# A nanobody against an actinomycete phosphopantetheine binding protein

The surface this nanobody covers is a largely hydrophobic helix and the acidic loop that follows it, on a phosphopantetheine binding protein from Actinomycetes. None of these nanobodies has been made or assayed, so every structure and every effect on binding is a prediction.

Target sequence: MTEAEFKEALAEFTTKTADELLMSDDLSELGVDSIAVYEFVMKIEDVVGRQDIEVTDTVSNLQDLYDRVLEAAEQHA

Starting nanobody: QVQLVESGGRLVQTGGSLRLSCAASGDVSSIDVTGWFRQAPGKEREFVAAIDFSEDELYYADSVAGRFTISRDNAKNTVALQMNSLKPEDTAIYYCAALAMVELFSFSFYWGQGTQVTVSS

Computed backbone of the complex, before any changes:
């Protein structure tokens, strides 16, 4: 999954468009709620696979979240 | 740790009804969203319905709106999907999935093993 694809997937759950999203953007300021996270995870399932996913470390910006998605994808592959 | 077990999938005729159940066990107090998605042979996974416990909101895919109803048991450990007016296009393996959040982006996501629903003409 590329950064562009990641931004497209996340943007529909935020107040910003994909073009407006920066990898340094603070996740807490994006207007995302529980159902948005739920639908985002299901949207990326093709990359991460159907596996239990646990994010226990603090994730503060888009780069952190993207890094977690890439890690899950490697475990799936 | 949370375990999800789906039940209720079977063969049913077009126009029939079926009720699926998703039972959660383990550390269930942190579950914020439980819902369903489905995958038919040769097709991509499709979101079906979800209930957001934190905001008491229900969500449905357009393809099932008006025919399917998601609900929860008062005990909070079971989520049901009532499927009415079933069509052959509803044939799929139905998976339960749950999101448990400590914070907005500190979460666990769990999947069930799936239950087969087959709708014959």
């Amino acid at each position: 999954m590329t950064e562009a694809e990641f931004k497209e997937a996340l943007a529909e759950f935020t107040t910003k468009t994909a073009d407006e999203l920066l990898m340094s953007d603070d996740l807490s300021e994006l207007g995302v709620d529980s159902i948005a996270v739920y639908e985002f995870v299901m949207k990326i399932e093709d990359v991460v696979g159907r596996q239990d996913i646990e994010v226990t470390d603090t994730v503060s910006n888009l780069q952190d979240l993207y890094d977690r998605v890439l890690e899950a994808a490697e475990q799936h592959a | 740790q949370v375990q999800l077990v789906e039940s209720g999938g079977r063969l049913v005729q077009t126009g029939g009804s079926l009720r699926l159940s998703c039972a959660a066990s383990g550390d269930v107090s942190s579950i914020d969203v439980t819902g369903w998605f489905r995958q038919a042979p040769g097709k991509e996974r499709e979101f079906v319905a979800a209930i957001d416990f934190s905001e008491d909101e229900l969500y449905y895919a357009d393809s099932v709106a008006g025919r399917f109803t998601i609900s929860r048991d008062n005990a909070k450990n079971t989520v049901a999907l009532q499927m009415n007016s079933l069509k052959p296009e509803d044939t799929a393996i139905y998976y339960c999935a749950a999101l448990a959040m400590v914070e907005l982006f500190s979460f666990s996501f769990y999947w069930g093993q799936g239950t087969q629903v087959t709708v014959s003409s």

Residues are numbered sequentially along each chain, not by an antibody scheme. The target helix presents Ser34, Ile35, Val37, Tyr38, Val41 and Met42, and the loop runs from Gln51 to Val59. The nanobody surrounds target Tyr38 with all three CDRs and sets framework residues against target Met42, while CDR3 pairs its backbone with the loop. Each step mutates the running best, initially the starting nanobody.

## Step 1: Ser108 to Thr, Phe109 to Arg

Mutating Ser108 to Thr and Phe109 to Arg in CDR3 is predicted to impair binding. Ser108 only grazes the target, but Phe109 lies against target Tyr38 and Val41 and makes a backbone hydrogen bond with Ile53. The variant has no reliable pose. A charge on that hydrophobic patch is the likelier problem, though the mutations are not separated.

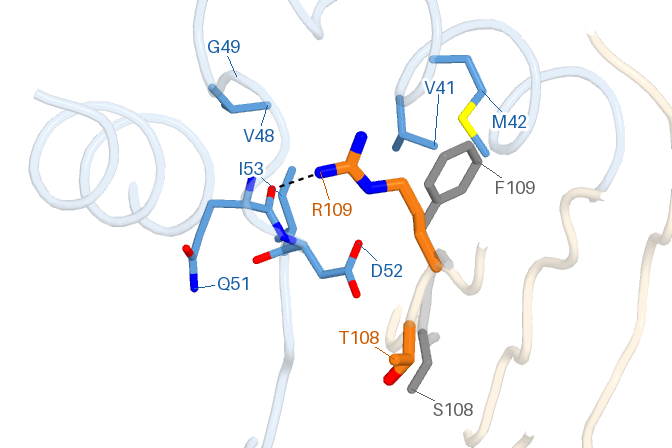
Ser108 to Thr and Phe109 to Arg near target Val41, Met42 and Ile53, with old side chains gray, new ones orange and target residues blue. The close-ups each come from a single predicted structure, whose polar contacts are dashed; the description keeps to bonds found in a majority of the models.

## Step 2: Phe107 to Tyr

Changing CDR3 Phe107 to Tyr ranks worse. The phenylalanine sits among target Val37, Val41 and Val55, and with tyrosine the model cannot place the nanobody confidently. The added hydroxyl probably finds neither room nor a partner among the valines.

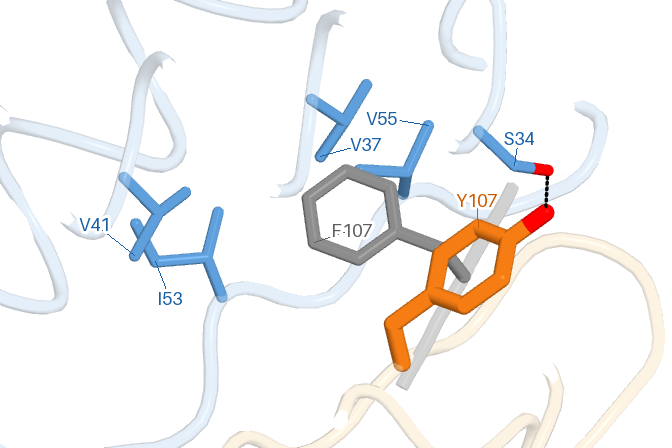
Phe107 to Tyr beside target Val37, Val41 and Val55.

## Step 3: Phe105 to Tyr, Ser106 to Thr

With Phe105 to Tyr and Ser106 to Thr in CDR3, predicted binding is about the same. Phe105 contacts target Leu27, Val32, Val59 and Leu65, of which tyrosine keeps only Val59. Thr106 trades the serine's hydrogen bond to the target Val55 backbone for contact with Thr56. The contacts do not explain why these losses cost so little, and the running best stays.

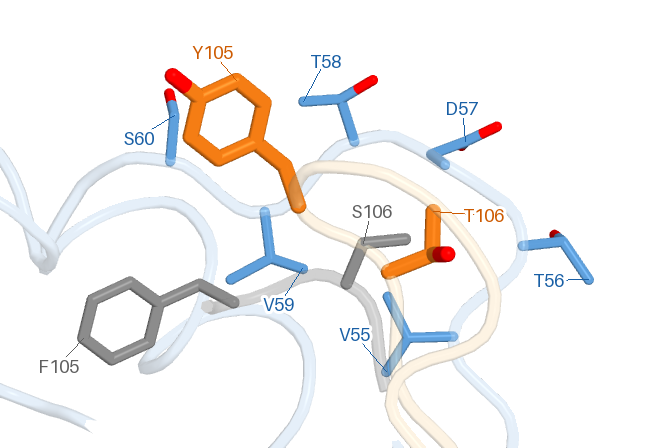
Phe105 to Tyr and Ser106 to Thr near target Val55, Thr56 and Val59, with the old binder laid onto the new pose.

## Step 4: Glu55 to Arg

Glu55 to Arg, in CDR2, leaves the ranking essentially unchanged. The glutamate has no persistent partner, whereas arginine forms a salt bridge with target Asp33. An exposed ion pair may barely repay the cost of shedding water, and the mutation is not kept.

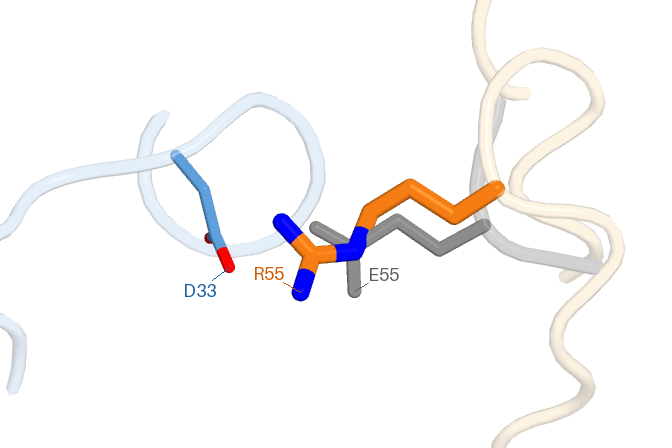
Glu55 to Arg beside target Asp33.

## Step 5: Tyr59 to Leu, Leu99 to Asn

Combining Tyr59 to Leu in CDR2 with Leu99 to Asn in CDR3 gives weaker predicted binding. Tyr59 covers target Ile35, and Leu99 rests on target Ser34, Val37 and Tyr38. The variant's pose is uncertain. Either the shorter side chain at 59 or the polar amide at 99 could spoil packing on the helix.

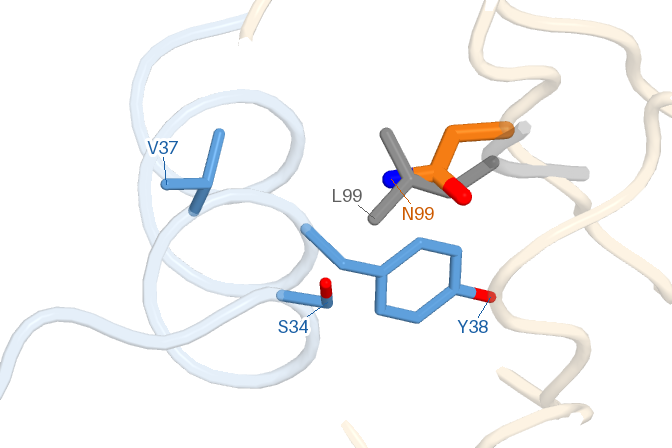
Leu99 to Asn against target Ser34, Val37 and Tyr38.

## Step 6: Asp52 to Thr, Glu55 to Asn

The CDR2 mutations Asp52 to Thr and Glu55 to Asn make no appreciable difference to predicted binding. Nanobody Asp52 brushes target Ser34 and Ile35, threonine brushes only Ile35, and position 55 remains unengaged. Elsewhere, Phe107 loses target Val41. These two peripheral charges seem to matter little, and neither mutation is retained.

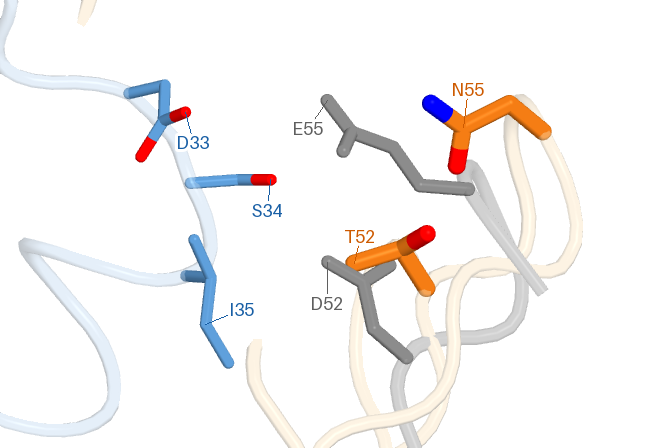
Asp52 to Thr and Glu55 to Asn near target Asp33, Ser34 and Ile35.

## Step 7: Leu104 to Pro, Phe107 to Thr

Leu104 to Pro with Phe107 to Thr, both in CDR3, is predicted to destabilize the complex. Leu104 lies lightly on target Leu27, Val32, Asp33 and Val37, and Phe107 occupies the valine cluster. No dependable pose emerges. Threonine is probably too small to replace the ring, and proline may also distort the loop.

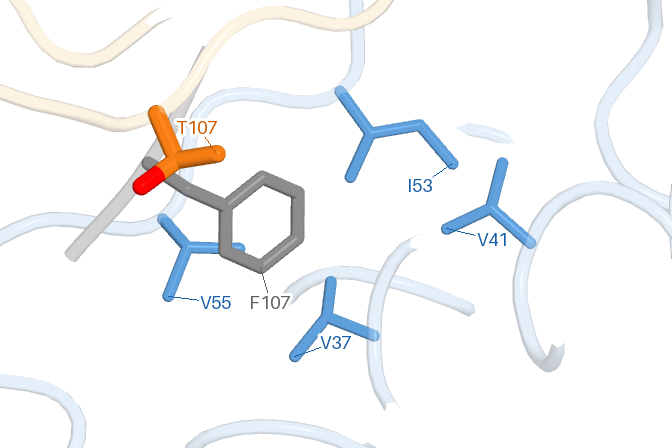
Phe107 to Thr among target Val37, Val41 and Val55.

## Step 8: Leu99 to Ile, Phe105 to Glu

A nanobody carrying Leu99 to Ile and Phe105 to Glu is less likely to bind, by the model. Its placement is unresolved, so the new contacts are unknown. Glutamate would bring a charge to target Leu27, Val32 and Leu65, an obvious suspect, but isoleucine's branching could also fit poorly against target Val37 and Tyr38.

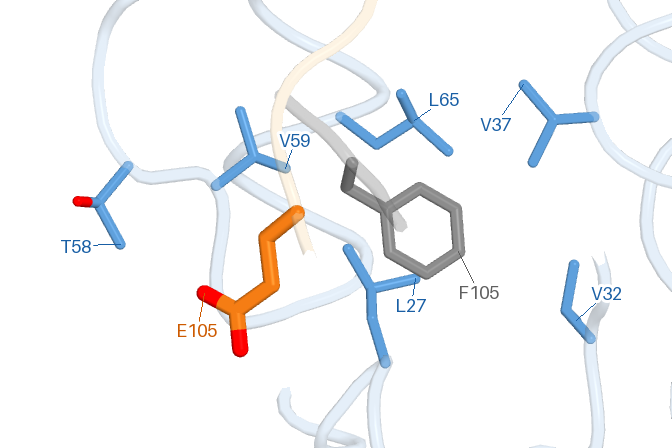
Phe105 to Glu near target Leu27, Val32 and Leu65, with the variant laid onto the earlier design's pose.

## Step 9: Ala50 to Ile, Phe105 to Met

Ala50 to Ile in CDR2, together with Phe105 to Met, ranks far worse. Ala50 sits directly against target Tyr38, and Phe105 in the hydrophobic pocket by target Leu27. The variant does not settle into a trustworthy pose. Isoleucine may crowd the tyrosine, or flexible methionine may substitute poorly for a ring.

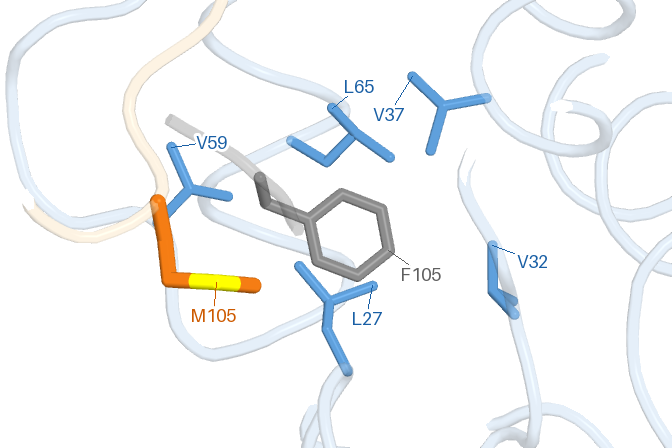
Phe105 to Met near target Leu27, Val32 and Leu65, with the variant laid onto the earlier design's pose.

## Step 10: Phe105 to Trp

On its own, Phe105 to Trp is predicted to improve binding. The indole keeps target Leu27, Val32 and Leu65, gives up Val59, and reaches Leu10, Val37 and Phe40. It also hydrogen bonds to the target Leu27 backbone, so it appears both to fill the pocket better and to satisfy its own polar group.

Elsewhere, nanobody Leu104 settles onto target Val37 and Arg45 gains a salt bridge with target Asp46, while Ser106 loses its bond to target Val55. This becomes the running best.

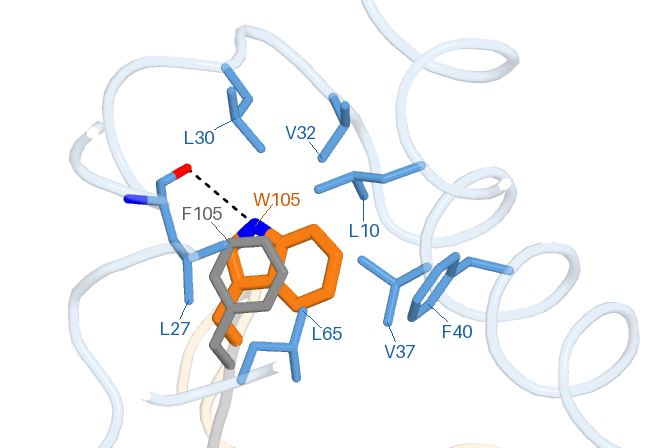
Phe105 to Trp among target Leu10, Leu27, Val32, Phe40 and Leu65.

## Step 11: Val33 to Phe, Leu104 to Ser

Predicted binding is weaker after Val33 to Phe in CDR1 and Leu104 to Ser in CDR3. Nanobody Val33 fits against target Ser34 and Tyr38, and Leu104 now covers target Val32, Asp33 and Val37. The model finds no convincing pose, which could reflect too much bulk at 33, lost hydrophobic cover at 104, or both.

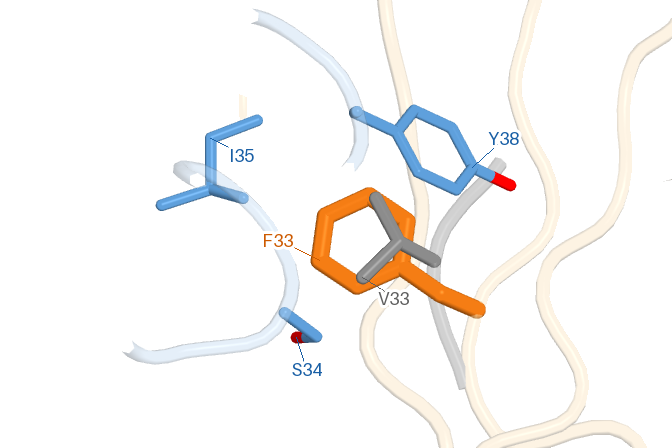
Val33 to Phe beside target Ser34, Ile35 and Tyr38.

## Step 12: Met101 to Leu, Phe109 to Leu

Met101 to Leu and Phe109 to Leu, in CDR3, are together predicted to stabilize the complex. Met101 rests on target Ser34, while its replacement only skims Ser34 and Val37. Leu109 keeps target Tyr38 and Val41 and adds Met42, though the backbone bond to Ile53 goes.

Nanobody Phe47 and Ala50 pick up contact with target Tyr38, and Phe47 also with Glu39, while Arg45 loses its salt bridges to target Glu45 and Asp46. A closer fit around the helix may outweigh those polar losses. Both mutations enter the running best, with neither individually credited.

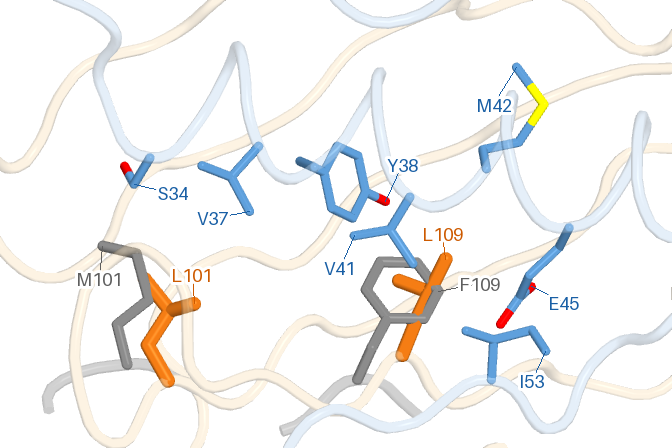
Met101 to Leu and Phe109 to Leu along target Ser34, Tyr38, Val41 and Met42.

## Step 13: Gly35 to Val, Tyr59 to Thr

Gly35 to Val in CDR1 with Tyr59 to Thr in CDR2 is predicted to impair binding severely. The Gly35 backbone hydrogen bonds to target Tyr38, and valine replaces that bond with side-chain contact. Thr59 no longer holds target Ile35.

Nanobody Phe47 loses target Tyr38 and Glu39, and Val33 loses target Ser34. Contacts gained elsewhere, including the Arg45 salt bridge to target Asp46, do not compensate. Valine may be wedging the surfaces apart, although the lost tyrosine could matter too.

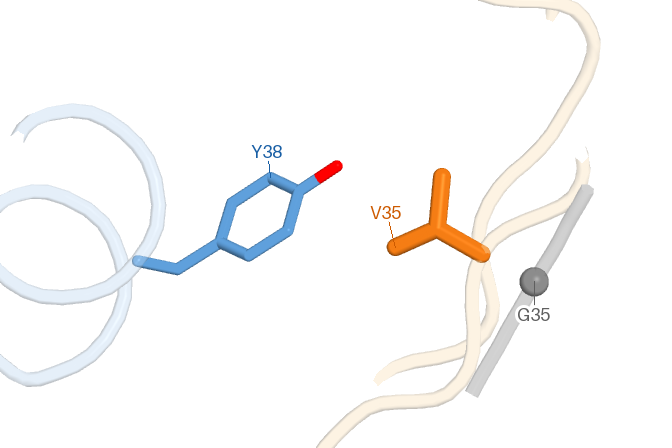
Gly35 to Val against target Tyr38, with the old binder laid onto the new pose.

## Step 14: Ser54 to Arg, Ser108 to Arg

With Ser54 to Arg in CDR2 and Ser108 to Arg in CDR3, predicted binding is much stronger. Position 54 makes no lasting contact before or after. Ser108 by now hydrogen bonds to target Glu54, and arginine turns this into a salt bridge while also lying against target Asp52.

The contacts point to Arg108, but Arg54 is never tried alone and could help through long-range attraction to this acidic target. Both are carried forward.

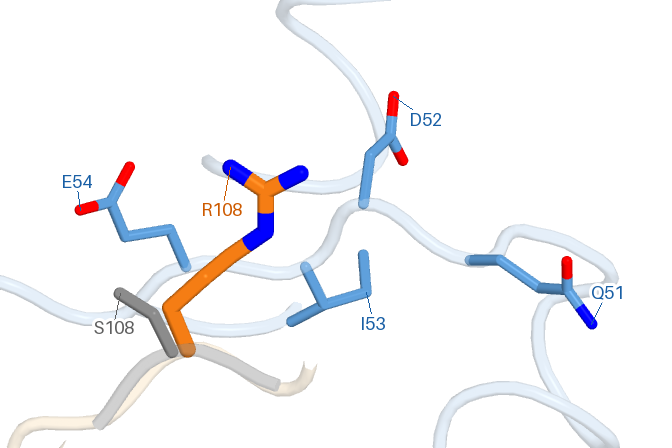
Ser108 to Arg beside target Asp52 and Glu54.

## Step 15: Ser29 to Asp, Ser106 to Val

Ser29 to Asp in CDR1 and Ser106 to Val in CDR3 rank about level with the running best. Neither residue at 29 engages the target. Valine exchanges the serine's current hydrogen bond, to the target Asp57 backbone, for contact with Thr56, and nanobody Glu103 gains target Thr58. The trade looks even, and neither mutation is kept.

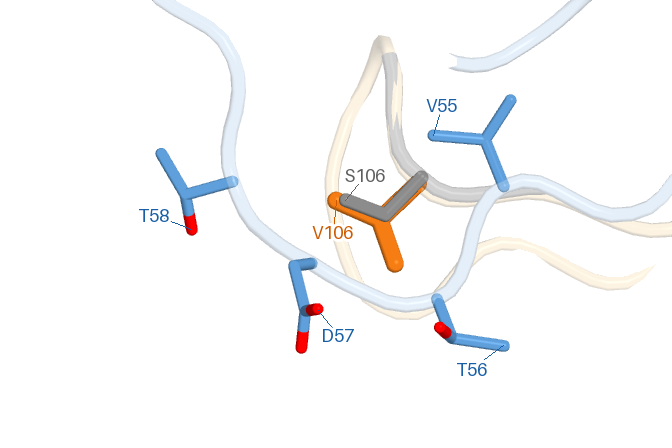
Ser106 to Val along target Thr56, Asp57 and Thr58.

## Step 16: Gly35 to His, Leu99 to Ile

Introducing Gly35 to His and Leu99 to Ile makes the nanobody far less likely to bind, by the model. Both original residues contact target Tyr38, and the variant cannot be positioned with confidence. As in step 13, a side chain at 35 may intrude on the tyrosine's space, though isoleucine at 99 may share the blame.

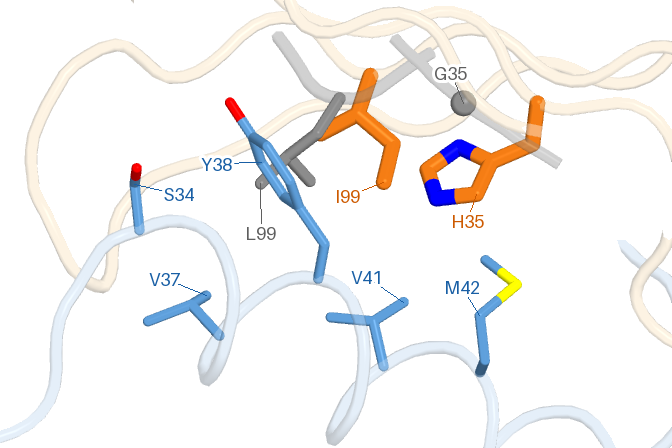
Gly35 to His and Leu99 to Ile around target Val37, Tyr38 and Val41.

## Step 17: Leu99 to Asn, Leu104 to Lys

Leu99 to Asn plus Leu104 to Lys is predicted to destabilize the complex greatly. Asn99 keeps target Tyr38 but loses Val37. Lys104 stays on target Val32 and hydrogen bonds to its backbone, but gives up Asp33 and Val37. Both leucines thus stop covering target Val37, and one new hydrogen bond seems poor compensation.

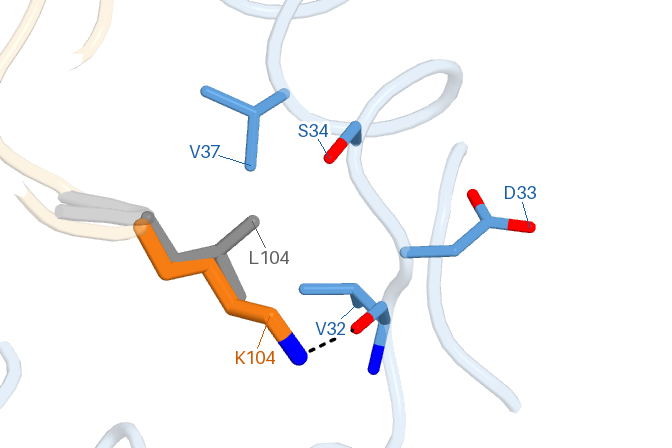
Leu104 to Lys near target Val32, Asp33 and Val37.

## What this target wants

The best design is that of step 14, which ranks far better than the start and has a confidently modelled interface. It carries Ser54 to Arg, Met101 to Leu, Phe105 to Trp, Ser108 to Arg and Phe109 to Leu.

Final nanobody: QVQLVESGGRLVQTGGSLRLSCAASGDVSSIDVTGWFRQAPGKEREFVAAIDFREDELYYADSVAGRFTISRDNAKNTVALQMNSLKPEDTAIYYCAALALVELWSFRLYWGQGTQVTVSS

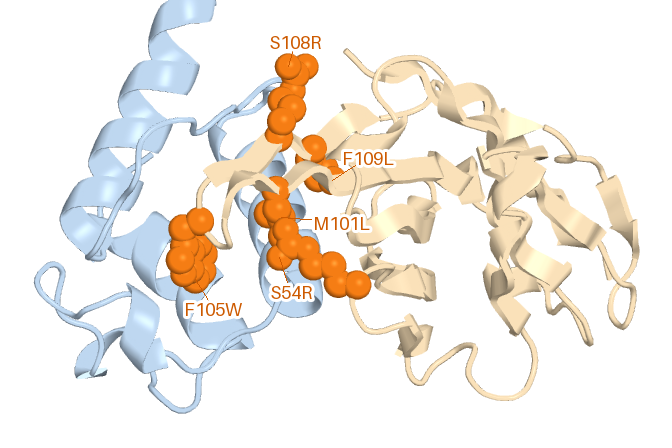
The final complex, with the target pale blue, the binder pale orange and side chains that differ from the start as orange spheres.

The predictions favor a hydrophobic CDR3. Tryptophan at nanobody position 105 fills the pocket lined by target Leu10, Leu27, Val32, Phe40 and Leu65, and is the only gain isolated to one mutation. Phenylalanine suits 107, against target Val41 and Val55, where even an added hydroxyl is unfavorable. Leucines at 99 and 104 cover target Val37, and leucine at 109 spans Tyr38, Val41 and Met42.

Around target Tyr38, the favored designs keep nanobody Val33, Gly35 and Ala50 small, with Tyr59 covering target Ile35. Positive charge appears most useful at 108, facing target Asp52 and Glu54, while the changes tried at nanobody 29, 52, 55 and 106 make little difference. The predictions argue against extra bulk around target Tyr38 and against charged or small polar residues at the hydrophobic CDR3 positions, although most of that evidence comes from paired mutations.